Fitting an antibody to a mycobacterial receiver domain

The antibody Fv studied here covers a loop-rich surface, flanked by strands and a helix, where charged side chains lie beside small nonpolar patches. The surface belongs to a cyclic-phosphate processing receiver domain-containing protein from Mycobacteriales.

Target sequence: MAPDVVGNRLKFSGRSAPVPVLSPPMKLFVDDLRDPPDTTWTVVRTSAEALEILRSGVLVTDLSLDHDLGGDDTSRPVVLYLAEYGGWPAIVRVHSANPVGIEWLTGMVERYGPGVSR

Starting binder: VH: QVQLQESGPGLVKPSETLSLTCTVSGGSVSSEDYDWGWIRQPPGKGLEWIGSIDYDRITSYNPSLKSRVTISVDTSKNQFSLKMNSMTAADTAVYYCARQIRIYSGPNGPGFLGGFDYWGQGTLVTVSS VL: QSALTQPPSVSGAPGQRVAISCTGSSANVGTGNGVHWYQQLPRTAPKLLIYGNNKRPSGVPDRFSGSQSGTSASLVITGLQPEDEADYFCQSYDIRIKMNVFGTGTKVTVL

Structure prediction before any mutation:
Amino acid sequence: MAPDVVGNRLKFSGRSAPVPVLSPPMKLFVDDLRDPPDTTWTVVRTSAEALEILRSGVLVTDLSLDHDLGGDDTSRPVVLYLAEYGGWPAIVRVHSANPVGIEWLTGMVERYGPGVSR
Amino acid sequence: QVQLQESGPGLVKPSETLSLTCTVSGGSVSSEDYDWGWIRQPPGKGLEWIGSIDYDRITSYNPSLKSRVTISVDTSKNQFSLKMNSMTAADTAVYYCARQIRIYSGPNGPGFLGGFDYWGQGTLVTVSS
Amino acid sequence: QSALTQPPSVSGAPGQRVAISCTGSSANVGTGNGVHWYQQLPRTAPKLLIYGNNKRPSGVPDRFSGSQSGTSASLVITGLQPEDEADYFCQSYDIRIKMNVFGTGTKVTVL
């Protein structure tokens, strides 16, 4: 009667021990206003939300960054966190149209990260 | 030489959905160098950007229109399209498709936006019963 | 700001100089994206006239020039000719609201 899987849990032959939940790798799209190319992306709207995910230990394989995130918020704290602590997604894109923001983000990702992908 | 041509109905009833298609010839909608935009102009009035789609299919919309606009691309037909719901008389305008230059600062760097260098001829859409 | 401010009209005699202002904000005209200008002849689509503040596409006469300073831009037409009678629009990208913003438009009349 008990469900074999609730969310992403599995059961052992002893019938009640859960298997640890594993999150799938994530493609993370950081933008306060625009929508990502498709539904395979997880969208966050602030630097704080992006940092919460990166600090959680979830594997992020693709990161796409806008620069300006509304008000005084930018994605600069996200890049600074990765530059200091590592754990860069293998693929980093910048999709901002702010020339100052593009230069800053791209420079940091090239210098400390995997380089910017198109 | 690149040419853009709008196609779609010239008359739409109030509350219905406008669908327009822009056919691109002499170039590719898949080019990384360009964004593809829709711009409208009410008769005798100014230009209003509706939205754009880039090579990567990231969409950007005028915030005042975002709730009722969808822009898409069909690479197999070399076309991009506009869908606008809930049309009213205030939406009567000439609708243009246009190509926007994307300017890159390096070979792998992201690009920022330049001008609209090629425009379609425009199509008048009238919203009337 | 959903439109850049332009004077509604300017006029000049043939051979004279006219200037068209385009006023925005630090989020649009004042960014590094540049200000672009379009000429729209009656019943035609706009045509790119100036891009990146001051650059002319191939085929645009050198009597058309542009500049940008602070949150304002200017289009100057020298040696005004009858065929320059048209509507002129500036345009910039606004980095805060992430939209392309056109100016209100200026009708140039050749006297």

All structures and outcomes here are computed, and none has been measured in an experiment. Numbering runs sequentially along each chain, without an antibody scheme. Binder residues are marked heavy or light, and unmarked residues belong to the target. Each variant is built on the running best, initially the starting binder.

Could heavy G111A/light N33K give a tighter hold? Heavy Gly111 in CDR-H3 grazes Ser96, Ala97 and Ile102, while light Asn33 in CDR-L1 hydrogen-bonds to the Ala97 backbone and rests against Pro99. No, the predicted hold is far looser. No reliable complex emerges, perhaps through crowding or loss of that hydrogen bond.

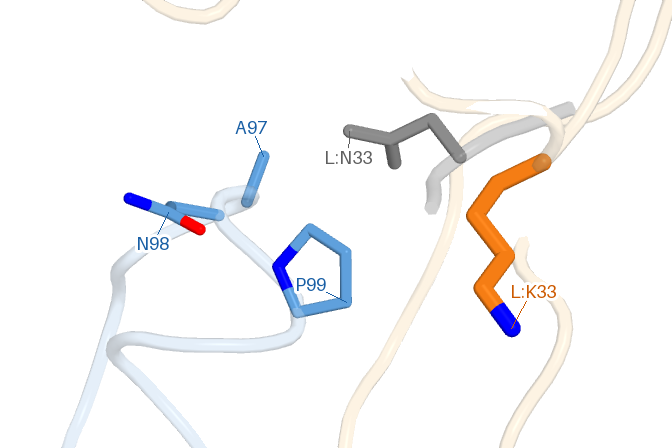
Light N33K near Ala97, Asn98 and Pro99, with the old side chain gray, the new one orange and target residues blue. Each close-up shows one of several predicted models, with close polar atoms joined by dashes; the text counts only contacts that most of the models share.

Is heavy I58A/light I97V an improvement? Heavy Ile58 in CDR-H2 nestles among Phe29, Arg34, Pro37 and His95, and light Ile97 in CDR-L3 brushes Leu33. No, a large regression is predicted. The binder's placement becomes uncertain. Alanine may leave that patch underfilled, though neither substitution is tested alone.

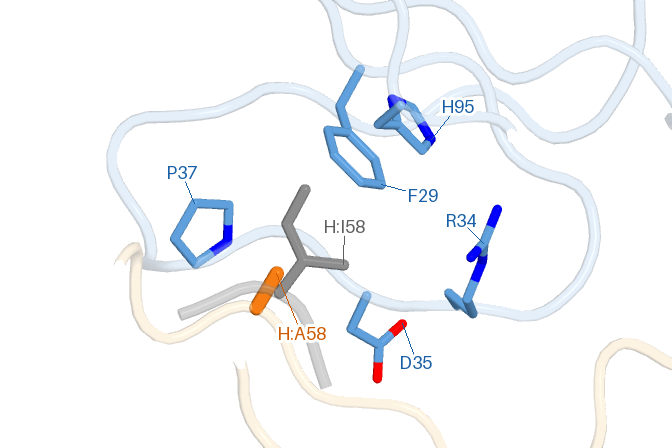
Heavy I58A among target Phe29, Arg34, Pro37 and His95.

Should heavy S60E/light N33K/light I95K bind worse than the running best? Heavy Ser60 in CDR-H2 meets Arg34, light Asn33 holds Ala97 and Pro99, and light Ile95 in CDR-L3 lies against Asn98. Yes, it is expected to bind far worse. With no dependable structure, the loss cannot be traced to one substitution.

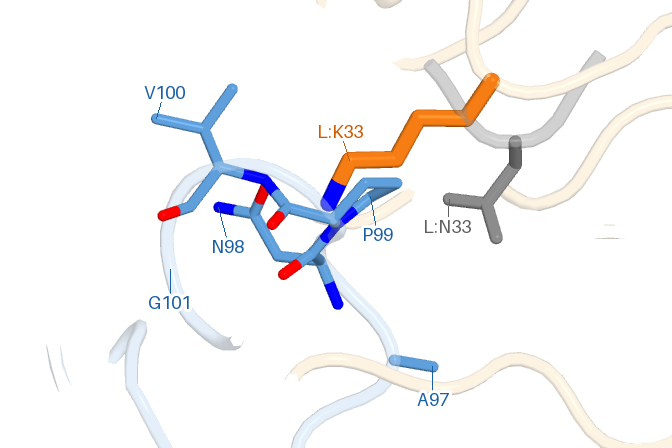
Light N33K, laid onto the earlier pose, near target Ala97, Asn98 and Pro99.

Could heavy S60R alone, replacing the serine against Arg34, tighten the hold? No, the computed hold is much looser. The new contacts are uncertain, but a long, positive side chain plausibly crowds this spot and repels Arg34.

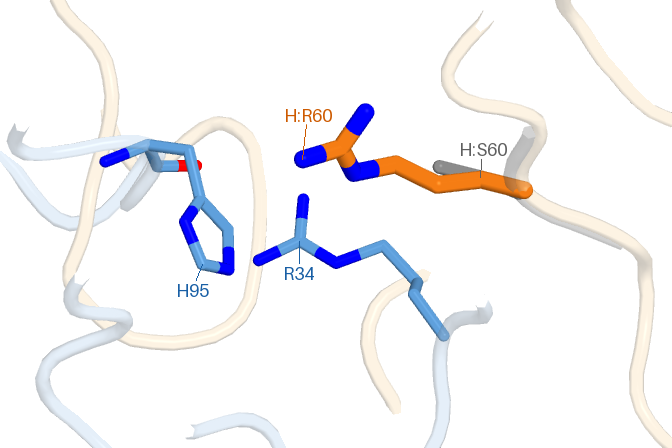
Heavy S60R, laid onto the earlier pose, near target Arg34 and His95.

Does heavy P110A improve binding? This CDR-H3 proline sits against Val94, Ile102 and Thr106, where a target strand meets the helix. Yes, an improvement is predicted, and the variant becomes the running best. Alanine retains the Ile102 contact. Added packing does not explain the gain, but removing the rigid ring may let the loop settle more comfortably.

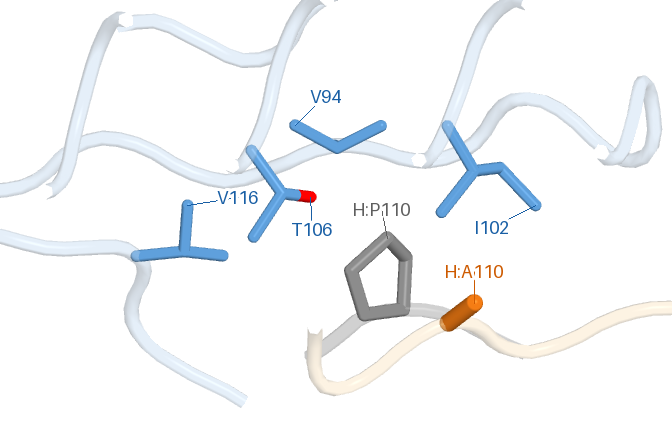
Heavy P110A beside target Val94, Ile102 and Thr106.

Should heavy N108R, replacing a CDR-H3 asparagine that skims Thr106, bind worse? Yes, modelled binding is worse than for the running best. Arginine reaches Thr106, Glu110 and Val116 only lightly and forms no salt bridge, so its extra bulk probably earns little.

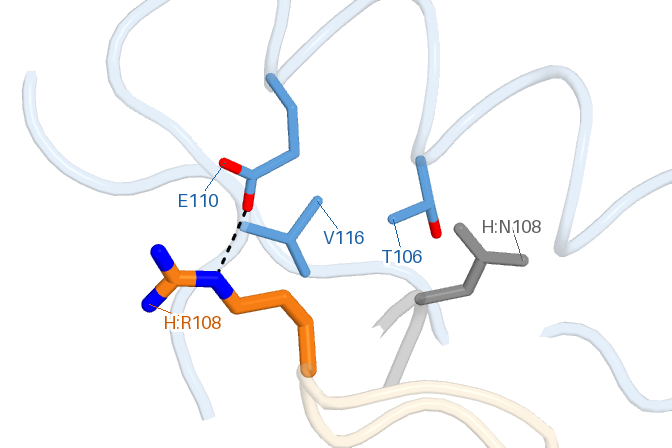
Heavy N108R near target Thr106, Glu110 and Val116, with the old binder laid onto the new pose.

Could heavy G111I/light Y93F strengthen the hold? Heavy Gly111 lies close to Ser96, Ala97 and Ile102, and light Tyr93 in CDR-L3 leans on Ala97. No, a far looser hold is predicted, with no trustworthy binding arrangement. A branched side chain may not fit where glycine does, although the lost tyrosine hydroxyl could also matter.

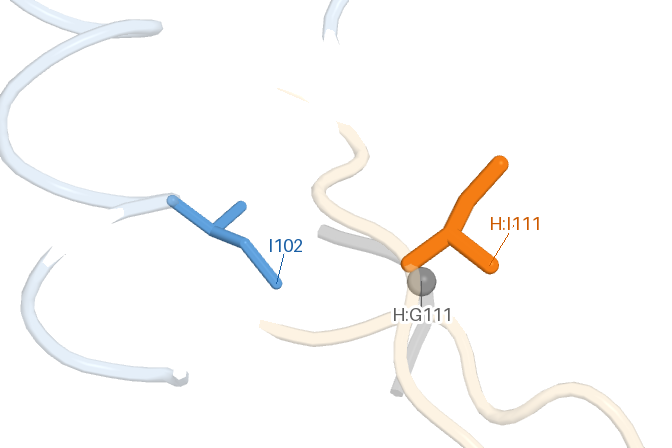
Heavy G111I beside target Ile102.

Is heavy F112L, replacing the CDR-H3 ring against Pro99, an improvement? No, computed binding is neither better nor worse, so phenylalanine stays. Leucine still covers Pro99, suggesting that an aromatic ring is optional. Elsewhere, heavy Thr59 gains a backbone hydrogen bond with Asp35, while light Asn33 slips off Pro99 and heavy Lys66 nears the like-charged Arg45.

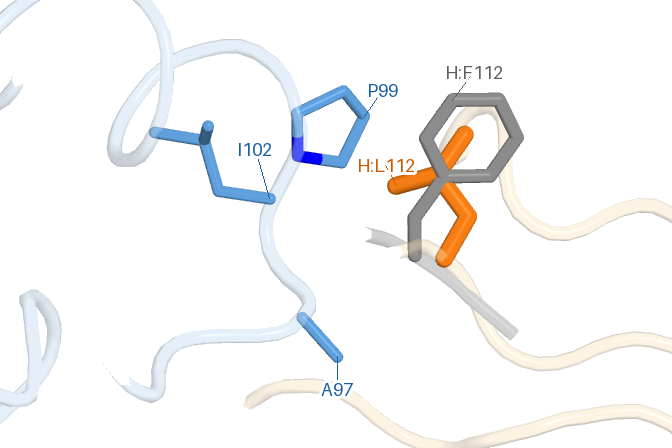
Heavy F112L near target Ala97, Pro99 and Ile102.

Should light K98H bind worse than the running best? This CDR-L3 lysine forms salt bridges with Asp32 and Asp66, hydrogen-bonds to the Asp68 backbone and lies along Leu33 and Arg34. Yes, it is predicted to bind far worse. Histidine keeps the Leu33 and Asp68 contacts but turns the salt bridges into hydrogen bonds, and heavy Tyr104 loses its packing against Arg118. Being mostly neutral, histidine probably cannot offset the clustered negative charge.

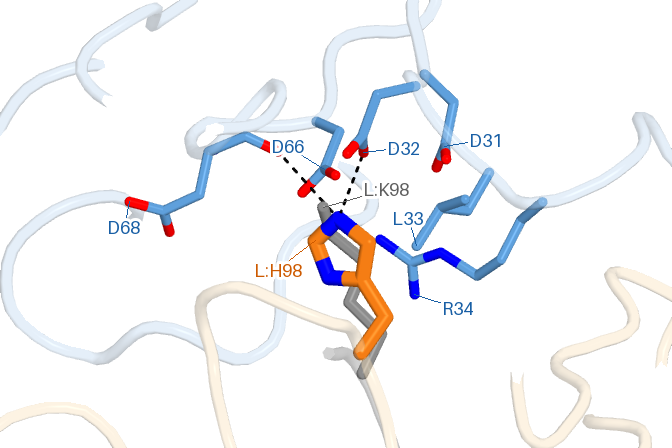
Light K98H among target Asp32, Leu33, Asp66 and Asp68.

Could heavy D56N/light R96Q give a tighter hold? Heavy Asp56 in CDR-H2 makes a salt bridge with Arg93, and light Arg96 in CDR-L3 hydrogen-bonds to the Gly71 backbone. Yes, the modelled hold is tighter, and both substitutions carry forward. Both bonds give way to glancing contacts, while heavy Glu32 and heavy Tyr55 settle against Arg118. That new packing may outweigh the losses, but neither substitution can be credited alone.

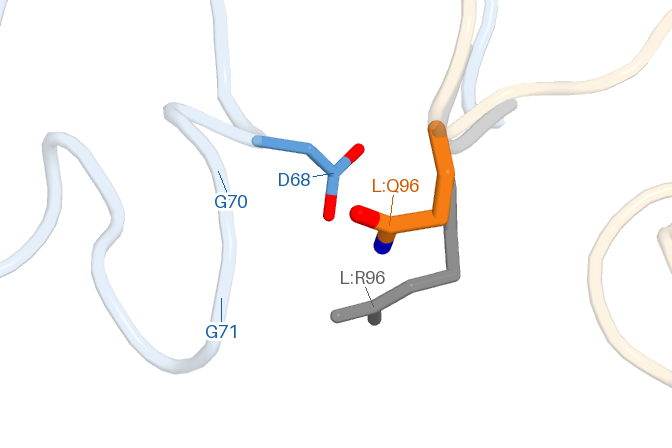
Light R96Q near target Asp68, Gly70 and Gly71.

Does heavy R57I/light K98S improve binding? Heavy Arg57 in CDR-H2 rests on Pro37, and light Lys98 pairs with Asp32 and Asp66. No, the prediction is a large regression. Isoleucine still meets Pro37, but serine scarcely reaches Leu33, Arg34 and Asp66. As with histidine, the missing salt bridges are the likely cause.

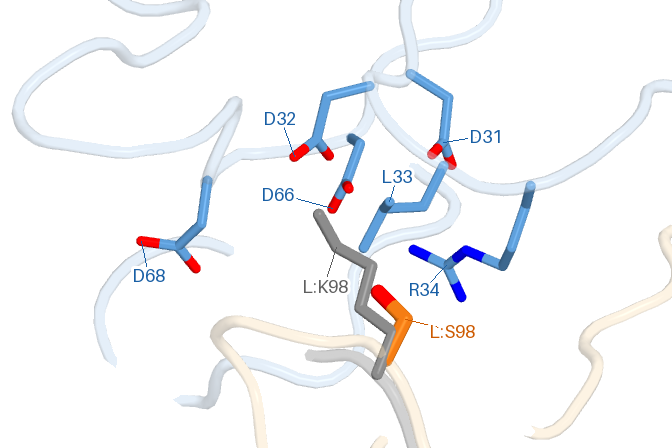
Light K98S among target Asp32, Leu33, Arg34 and Asp66.

Should heavy F112W/light T31S bind worse? Heavy Phe112 covers Pro99, while light Thr31 in CDR-L1 has no lasting target contact. No, it is expected to bind better, and it becomes the running best. Tryptophan stays on Pro99 and serine brushes Asn98 and Pro99, though light Lys98 eases off Arg34. The broader ring, the smaller serine or both may improve the fit around the proline.

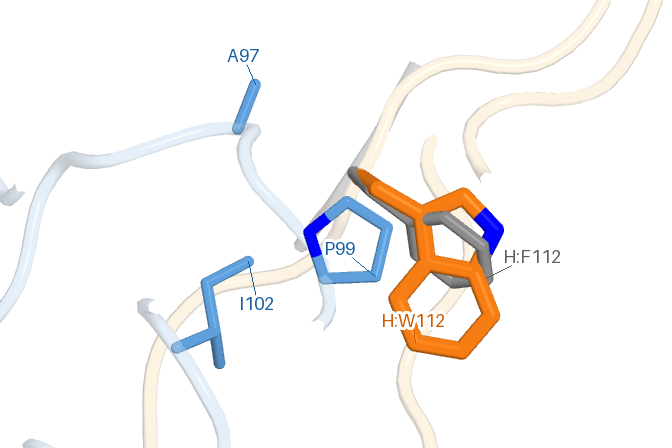
Heavy F112W near target Ala97, Pro99 and Ile102.

Could heavy N108F/heavy G111L/light G32D tighten the hold? Heavy Asn108 now rests against Glu110, heavy Gly111 skims Ser96, Ala97 and Ile102, and light Gly32 in CDR-L1 grazes Pro99. No, the computed hold is far looser. Phenylalanine lies on Thr106, Gly107 and Glu110, aspartate meets Pro99, and leucine adds no firm contact. However, heavy Gly106 and heavy Pro107 lose their backbone hydrogen bonds to Arg118 and heavy Ala110 loses its packing on Val94, suggesting that CDR-H3 is displaced.

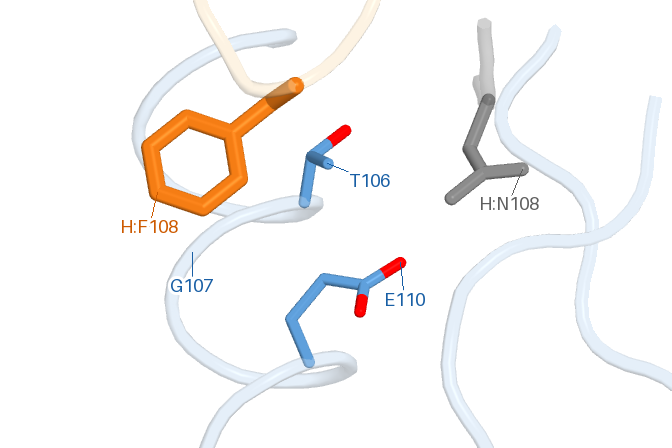
Heavy N108F near target Thr106, Gly107 and Glu110, with the old binder laid onto the new pose.

Is heavy G106Q/heavy G109L an improvement? In CDR-H3, the heavy Gly106 backbone hydrogen-bonds to Arg118, and heavy Gly109 lightly touches Thr106, Val116 and Arg118. No, a regression is predicted. Leucine gains packing against Thr106, but glutamine makes no stable contact. The loop may need glycine's flexibility here.

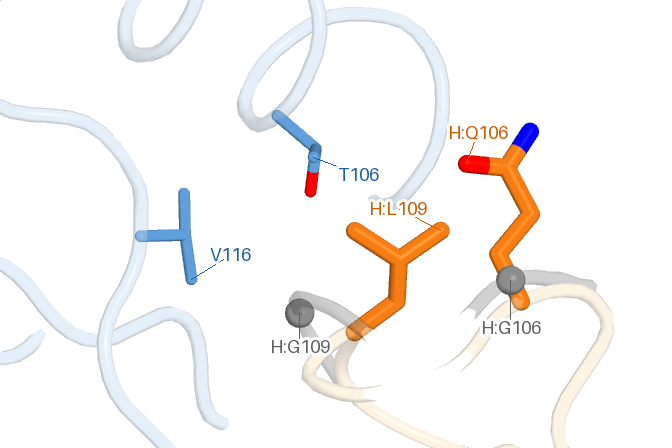
Heavy G106Q/heavy G109L near target Thr106 and Val116.

Should heavy I58L/heavy P107D/light I97K bind worse than the running best? Heavy Ile58 contacts Phe29, Arg34, Pro37 and His95, the heavy Pro107 backbone bonds to Arg118, and light Ile97 brushes Leu33. No, modelled binding is better, and all three substitutions are kept. Leucine holds the same patch apart from Pro37, aspartate grazes Arg118, and the new lysine skims Leu33. Light Lys98 regains Arg34, but the loop's backbone bonds to Arg118 disappear, so the contacts do not clearly explain the gain.

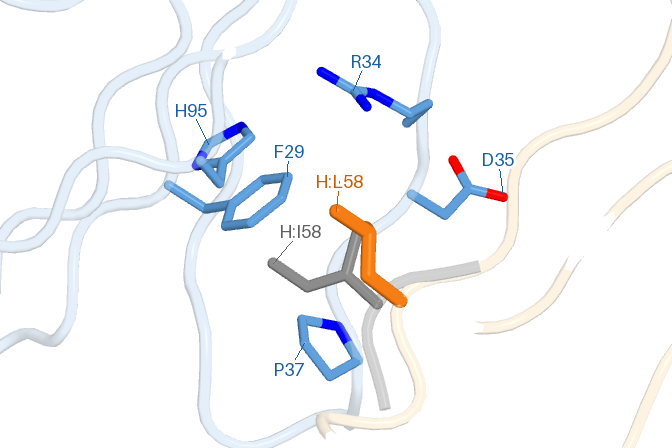
Heavy I58L among target Phe29, Arg34, Pro37 and His95.

Could heavy S60Y/heavy W112F/light N33Y give a firmer hold? Heavy Ser60 just reaches Arg34, heavy Trp112 covers Ala97 and Pro99, and light Asn33 bonds to the Ala97 backbone beside Pro99. No, the predicted hold is much looser, and the binder cannot be placed with confidence. Since phenylalanine is tolerated in earlier designs, the bulky tyrosines are the likelier cause.

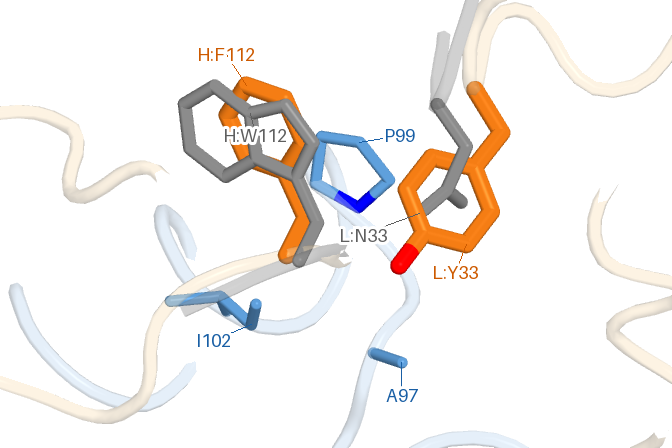
Light N33Y/heavy W112F near target Ala97, Pro99 and Ile102.

Does heavy L58I/heavy G109P/heavy G111L improve binding? Heavy Leu58 sits against Phe29, Arg34 and His95, heavy Gly109 grazes Arg118, and heavy Gly111 skims Ser96, Ala97 and Ile102. No, a large regression is computed. Isoleucine trades Arg34 for Pro37, proline makes no lasting contact, and the new leucine only brushes Ile102. Heavy Ala110 comes off Val94 and heavy Trp112 off Ala97, which suggests that replacing the glycines distorts CDR-H3.

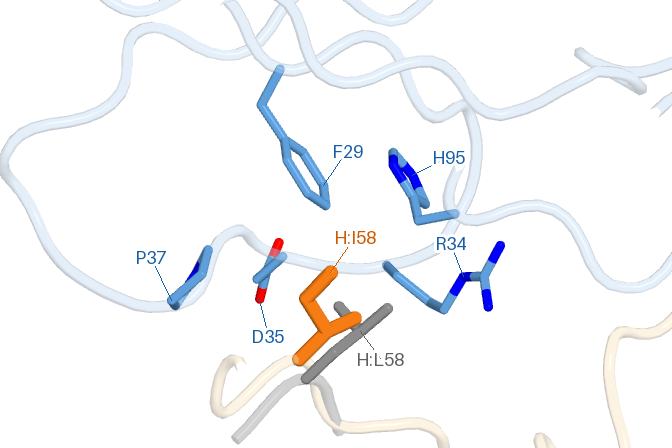
Heavy L58I among target Phe29, Arg34, Pro37 and His95.

The best design overall carries heavy D56N/I58L/P107D/P110A/F112W and light T31S/R96Q/I97K. It is predicted to bind far better than the starting binder, with a confidently modelled interface.

Final binder: VH: QVQLQESGPGLVKPSETLSLTCTVSGGSVSSEDYDWGWIRQPPGKGLEWIGSIDYNRLTSYNPSLKSRVTISVDTSKNQFSLKMNSMTAADTAVYYCARQIRIYSGDNGAGWLGGFDYWGQGTLVTVSS VL: QSALTQPPSVSGAPGQRVAISCTGSSANVGSGNGVHWYQQLPRTAPKLLIYGNNKRPSGVPDRFSGSQSGTSASLVITGLQPEDEADYFCQSYDIQKKMNVFGTGTKVTVL

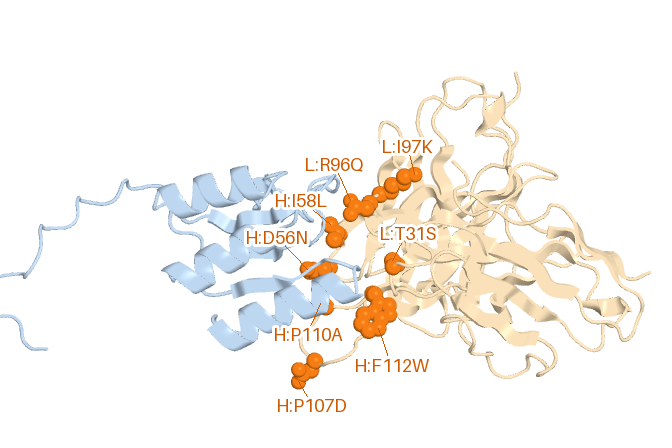
The final complex, with the target pale blue, the binder pale orange and side chains that differ from the start as orange spheres.

The predictions favor lysine at light 98, facing Asp32 and Asp66, and a sizeable aliphatic residue such as leucine at heavy 58, against Phe29, Arg34 and His95. Around Ala97, Asn98 and Pro99, they favor a hydrogen-bonding asparagine at light 33 and a large nonpolar residue at heavy 112, supported by heavy Leu113, light Tyr93 and light Ile95. Alanine suits heavy 110, by Val94 and Ile102. Heavy Glu32 and heavy Tyr104 engage Arg118, and heavy Lys66 bonds to the Leu33 backbone, although no variant tests these positions.

The predictions argue against removing the charge at light 98 or placing arginine at heavy 60 or heavy 108. Every variant that enlarges heavy Ser60, heavy Gly109, heavy Gly111 or light Asn33 also fares worse, though mostly alongside other substitutions. Extra contacts from bulky CDR-H3 side chains appear to count for less than preserving that loop's fit.